The target was an archaeal 3-hydroxyacyl-CoA dehydrogenase NAD binding domain-containing protein.

Target sequence: MRLAVIGAGEMGHGIAELAALHGHEVRMRDIKQEFLDRGMERIRWSLGKLVEKNQIRPDQMQEAFDRIHTTLDLAEACRNAWPS

Starting minibinder: SNLSIKIAVDEDGNVLIGIKDDDSNEIFLFIFTDSPSSSDFEVSLEETDDGYTLRIRDNGQEVTFVFPRDAKIEILSTDEDVKLLALEAIANA

Every structure and every gain, loss or lack of change described here was computed rather than measured.

## Round 1: positions 19 and 34

The binder mutations were I to F at position 19 and D to T at position 34. I19 had touched target W82, while D34 had hydrogen-bonded to the backbone of target G9, M11 and G12. The variant ranked lower than the starting design and was dropped. F19 still met W82, but T34 made no lasting contact, suggesting that this glycine-rich loop preferred a carboxylate.

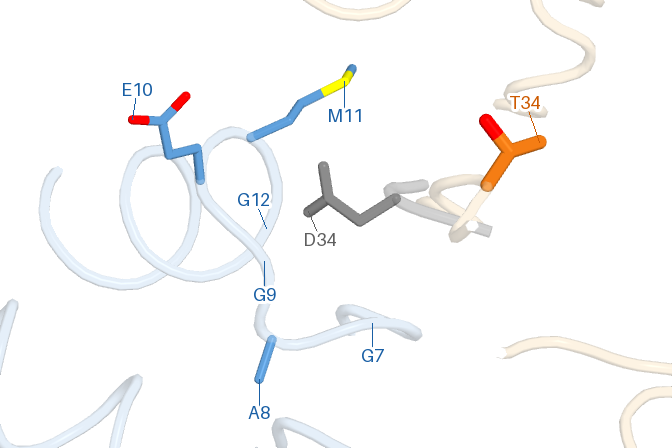
D to T at position 34 beside target G9, M11 and G12, with the old side chain gray, the new one orange and the target blue. Dashes in these pictures mark polar contacts in a single prediction; the description keeps to bonds found in a majority of the models.

## Round 2: positions 28 and 32

F to E at position 28 and F to A at position 32 replaced rings lying against target R2, A81 and W82, and against target I6, respectively. The pair came out behind in the prediction. E28 gained a salt bridge to R2 and hydrogen bonds to the target backbone, which perhaps could not repay the loss of nonpolar surface.

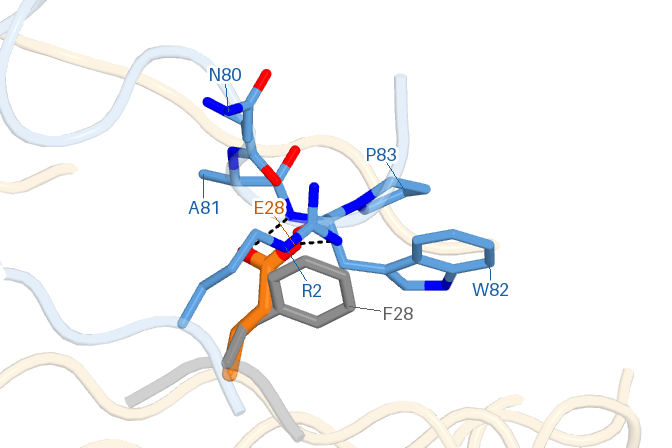
F to E at position 28 near target R2, A81 and W82.

## Round 3: positions 86 and 91

The binder's helix took A to Q at position 86 and A to E at position 91, where the alanines had grazed target I15 and H22. This design ranked far lower. Q86 remained marginal and E91 had no steady partner. Some binder contacts slipped at L29 and D34, but the size of the drop had no clear explanation.

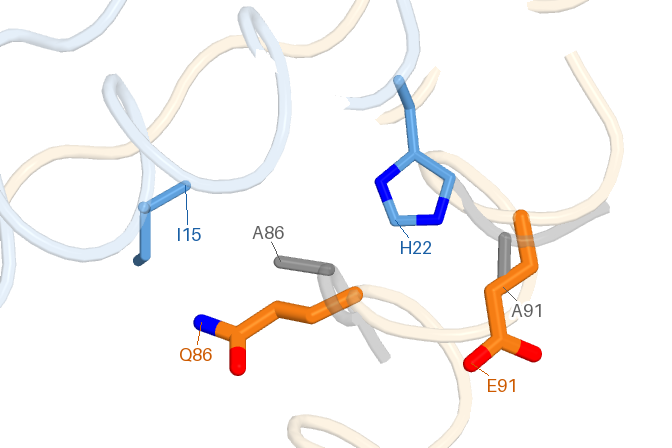
A to Q at position 86 and A to E at position 91, with target I15 and H22.

## Round 4: positions 30 and 62

F to R at position 30 came with E to L at position 62. F30 had nestled among target A4, C78 and A81, whereas E62 had only brushed target L74 and A75. The prediction put the variant far behind. R30 traded that packing for a hydrogen bond to the C78 backbone, and L62 made no stable contact. A charge probably suited the nonpolar patch poorly.

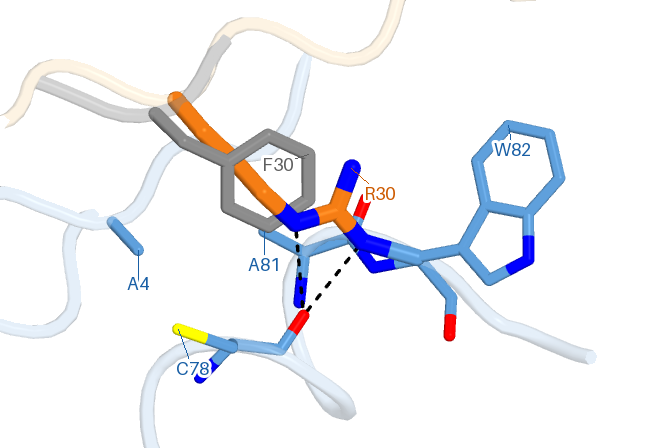
F to R at position 30 with target A4, C78, A81 and W82.

## Round 5: positions 28 and 30

F to Y at position 28 altered the ring facing target R2, A81 and W82, and F to W at position 30 the one facing target A4, C78 and A81. The pair ranked higher and became the best design so far. Y28 also reached target P83, while W30 met W82 and hydrogen-bonded to the backbone of C78 and A81. Extending the contacts while keeping both positions aromatic may have helped, though neither mutation was tested alone.

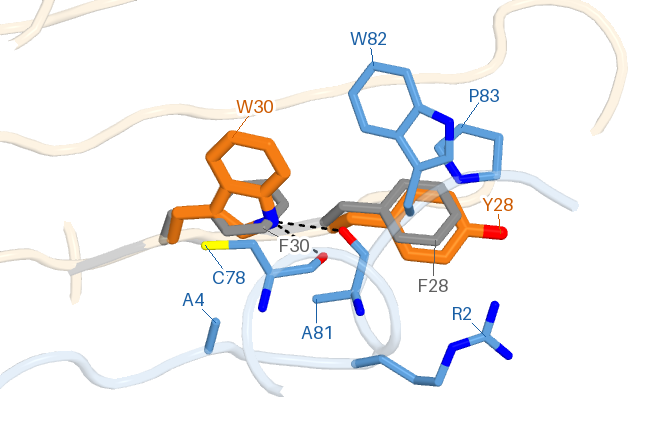
F to W at position 30 and F to Y at position 28 among target C78, A81, W82 and P83.

## Round 6: positions 28 and 83

Next came Y to W at position 28 and K to Y at position 83. Y28 had touched target R2 and A81 through P83, and K83 target M11 and I15. The result ranked lower than the round 5 design. Both replacements kept those partners, and W28 added a hydrogen bond to the target W82 backbone, so the contacts did not explain the loss.

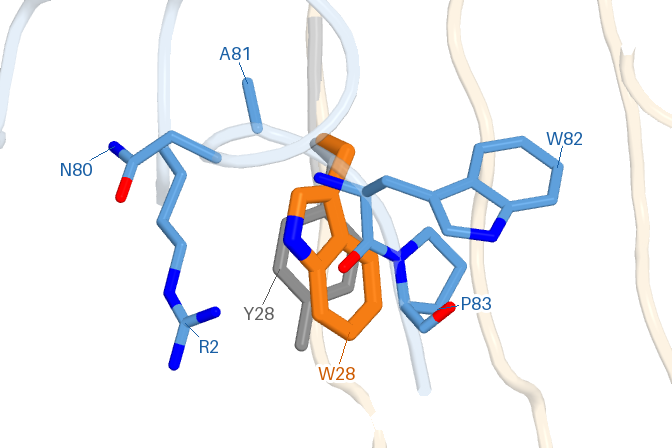
Y to W at position 28 near target R2, W82 and P83.

## Round 7: positions 28, 29, 37 and 62

This round combined Y to R at position 28, L to V at position 29, S to Y at position 37 and E to S at position 62. Y28 had rested on target R2 and A81 through P83, and L29 on target L3. S37 and E62 had skimmed target I31 and L74. The combination came out behind in the prediction. V29 preserved the backbone pairing with the target strand, but R28 lay close to R2, making charge repulsion a plausible cost.

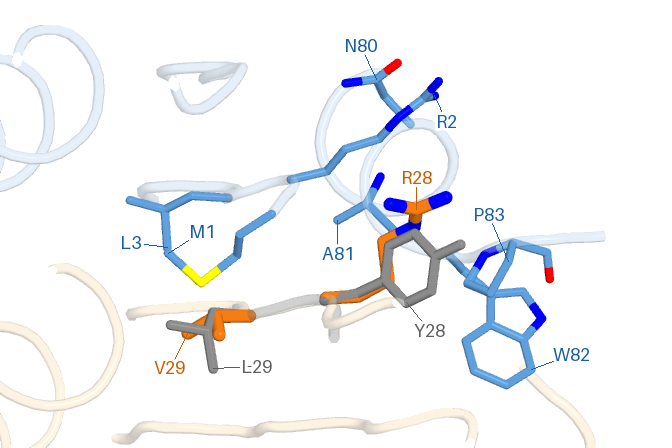
Y to R at position 28 and L to V at position 29, with target R2, L3 and W82.

## Round 8: positions 29, 56, 87 and 93

The mutations were L to R at position 29, I to T at position 56, L to F at position 87 and A to R at position 93. In that order, the old side chains had touched target L3, L74 (faintly), L18 and M1. The design ranked far lower and could not be reliably placed on the target. Arginines facing nonpolar residues were a possible cause.

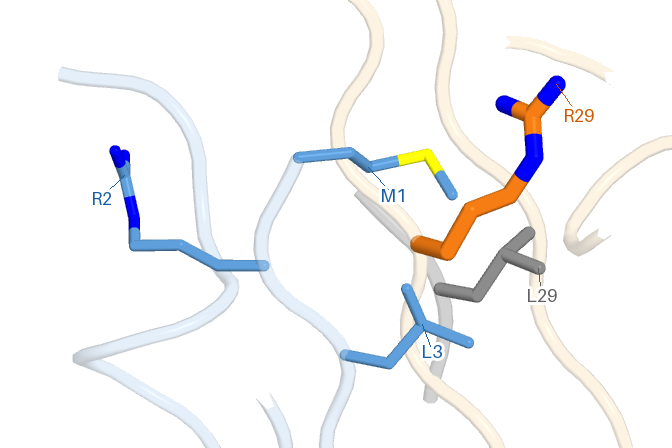
L to R at position 29 with target M1, R2 and L3.

## Round 9: positions 32, 34, 58 and 65

F to A at position 32 and D to E at position 34 joined D to N at position 58 and F to A at position 65. On the target, F32 had contacted I6, D34 the glycine-rich loop, D58 R29, and F65 C78, R79 and W82. This set fell far behind in the prediction. E34 lost the loop hydrogen bonds, N58 swapped a salt bridge for a hydrogen bond, and A65 reached only W82. Those losses probably outweighed A32's new contact with target M11.

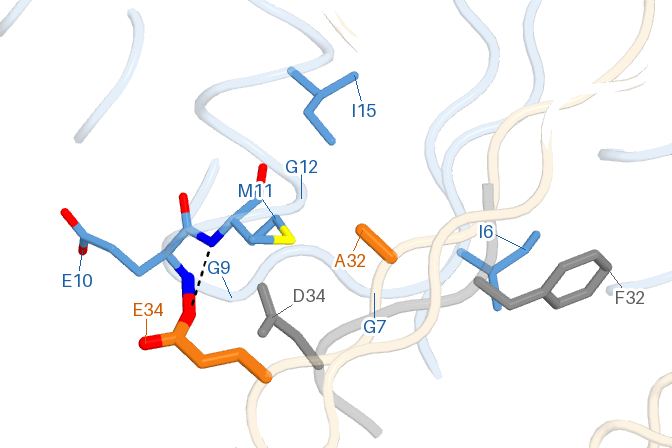
D to E at position 34 and F to A at position 32 near target I6, G9 and M11.

## Round 10: positions 29, 37, 67 and 90

L to V at position 29 returned, with S to N at position 37, F to A at position 67 and I to L at position 90. L29 had touched target L3, S37 had grazed target I31, F67 had met target W82, and I90's partners had included target L18, A19 and H22. The variant ranked lower. V29 kept its contacts, but A67 scarcely reached W82 and L90 lost L18 and H22, pointing to looser packing.

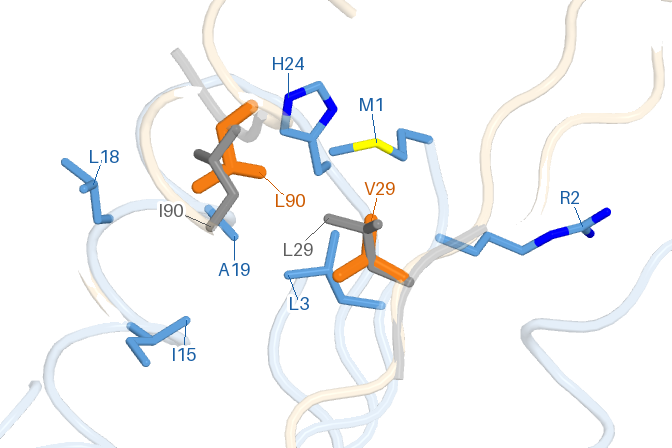
I to L at position 90 and L to V at position 29, with target L3, L18, A19 and H24.

## Round 11: positions 28 and 65

Y to H at position 28 and F to L at position 65 changed rings that both touched target W82, with F65 also covering target C78 and R79. In the prediction, the pair came out behind. H28 retained the tyrosine's partners, but L65 kept only W82, and binder W30 lost its own contact there. Reduced coverage of this patch was a likely reason.

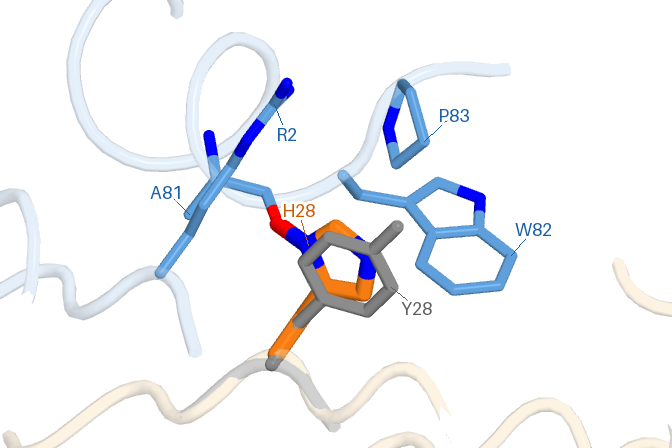
Y to H at position 28 beside target R2, A81, W82 and P83.

## Round 12: positions 29 and 61

L to P at position 29 accompanied Q to E at position 61. L29's backbone had paired with target R2 and A4, and Q61 had hydrogen-bonded to the backbone of target L72 and L74. The result ranked far lower. Proline, which lacks an amide hydrogen, lost that pairing and probably disturbed the strand. E61 formed a salt bridge with target R29 but also approached the like charge of target D73.

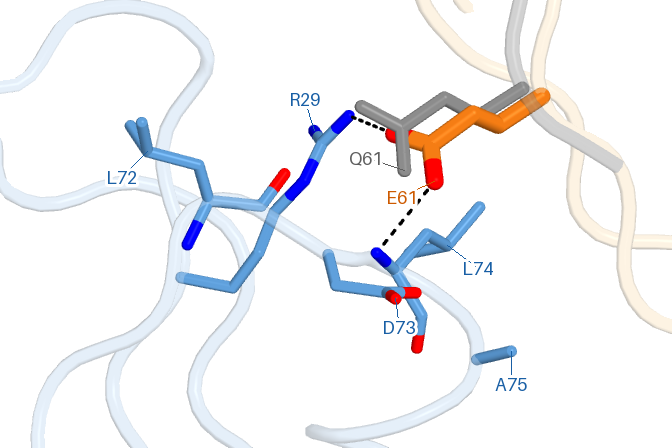
Q to E at position 61 near target R29, D73 and L74.

## Round 13: positions 27 and 81

I to M at position 27 was paired with D to T at position 81. I27 had leaned on target M1, while D81 had no regular partner. The variant came out ahead in the prediction, and both mutations were carried forward. Neither position changed partners, although binder V82 now met target M11 and binder I90 packed against target H24. A subtle resettling may have helped, but the cause was unclear.

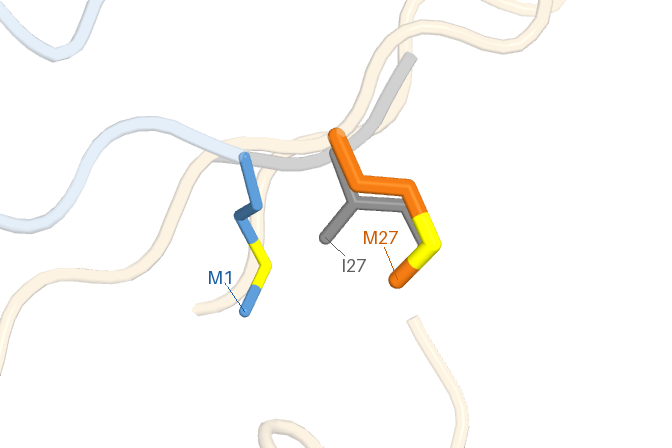
I to M at position 27 beside target M1.

## Round 14: positions 30, 31, 38 and 77

W to M at position 30 and I to V at position 31 came with S to D at position 38 and S to D at position 77. W30 had touched target A4, C78 and W82, binder I31 had touched target I15, and neither serine had a steady contact. Ranking higher, this became the best design so far. M30 gave up the tryptophan's hydrogen bonds but added packing against target A81. V31 kept its backbone pairing and released I15, which binder A86 now met, while the aspartates stayed off the interface. Flexible methionine may have fitted better, though its contribution was not isolated.

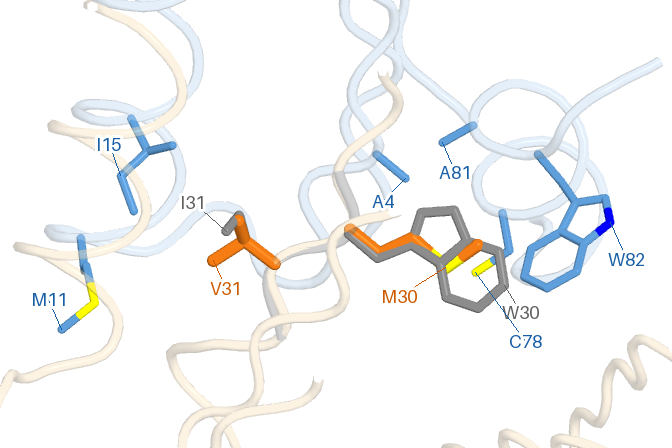
W to M at position 30 and I to V at position 31, with target A4, I15, C78 and W82.

## Round 15: positions 28 and 67

The mutations were Y to E at position 28 and F to Y at position 67. Both old rings had contacted target W82, and Y28 also target R2, A81 and P83. The prediction left the pair far behind the round 14 design. Y67 stayed on W82, while E28 formed a salt bridge with R2 but stopped packing against W82 and P83. As in round 2, the charge pair seemed a poor substitute for a ring.

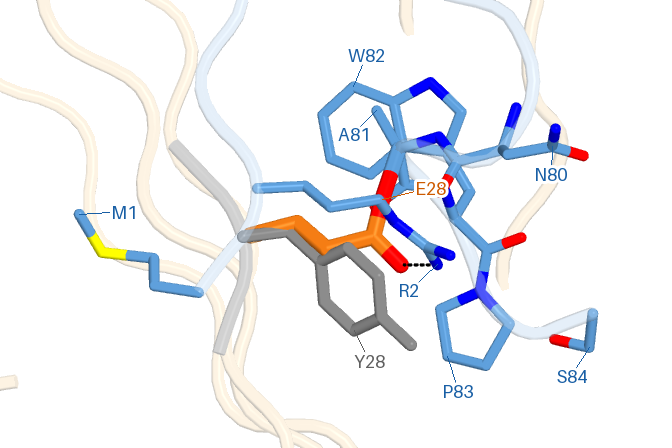
Y to E at position 28 near target R2, A81, W82 and P83.

## Round 16: positions 32, 34, 65 and 91

F to D at position 32 and D to R at position 34 were tried with F to W at position 65 and A to T at position 91. On the target, F32 had met I6 and C78, D34 G9 and G12, and F65 C78, R79 and W82, while A91 had brushed H22. The design ranked far lower. The binder shifted, with D32 taking over the loop hydrogen bonds and R34 left without a steady partner. T91 reached H22, but W65 lost R79. Relocating the carboxylate may have pulled the binder out of alignment.

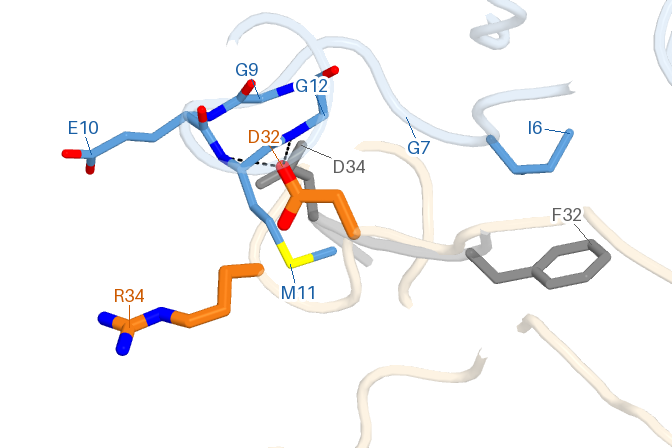
F to D at position 32 and D to R at position 34 near target I6, G9 and G12, with the old binder overlaid on the new pose.

## Round 17: positions 34 and 83

D to Y at position 34 and K to Y at position 83 replaced residues contacting target G9 and G12, and target M11, respectively. They came out behind in the prediction. Y83 added target I15, but Y34 found no lasting contact, again suggesting that the aspartate's hydrogen bonds mattered.

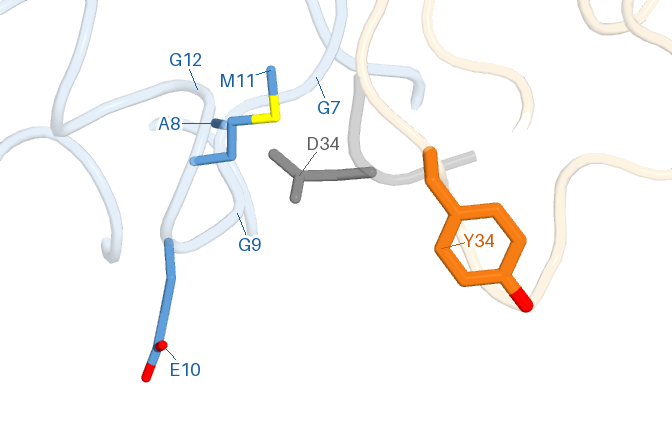
D to Y at position 34 with target G9, M11 and G12.

## The overall best design

The round 14 design was the best overall and ranked far higher than the start. Its changed residues were M27, Y28, M30, V31, D38, D77 and T81.

Final sequence: SNLSIKIAVDEDGNVLIGIKDDDSNEMYLMVFTDSPSDSDFEVSLEETDDGYTLRIRDNGQEVTFVFPRDAKIEILDTDETVKLLALEAIANA

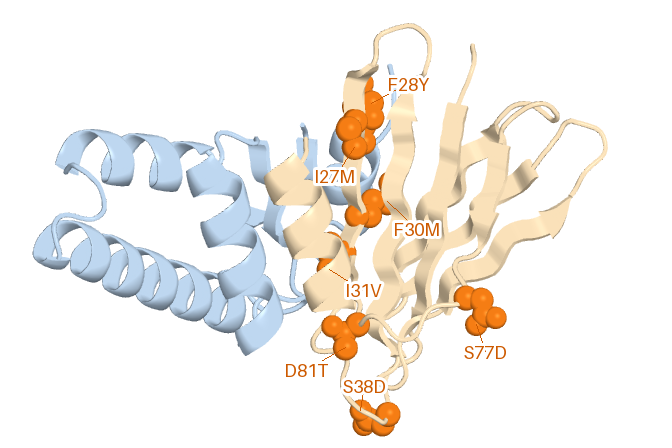
The final complex, with the target pale blue, the binder pale orange and side chains that differ from the start as orange spheres.

## What the predictions favored

The predictions favored a binder strand whose backbone, at positions 29, 31 and 33, paired with target R2, A4 and I6. Around target C78 through P83, they favored broad nonpolar packing from tyrosine at binder position 28, methionine or an aromatic ring at 30, and phenylalanines at 32, 65 and 67. Binder L87 and I90 covered the target helix around L18, beside small alanines at 86 and 91.

The preferred polar contacts were binder D34 with the target's glycine-rich loop, D58 with target R29, and Q61 with the backbone of target L72 and L74. Every variant that replaced D34 ranked lower. So did those with a charge at binder positions 28 through 30, proline in the pairing strand, or smaller side chains at 32, 65 or 67. Because the mutations always came in groups, each of these preferences remained an inference.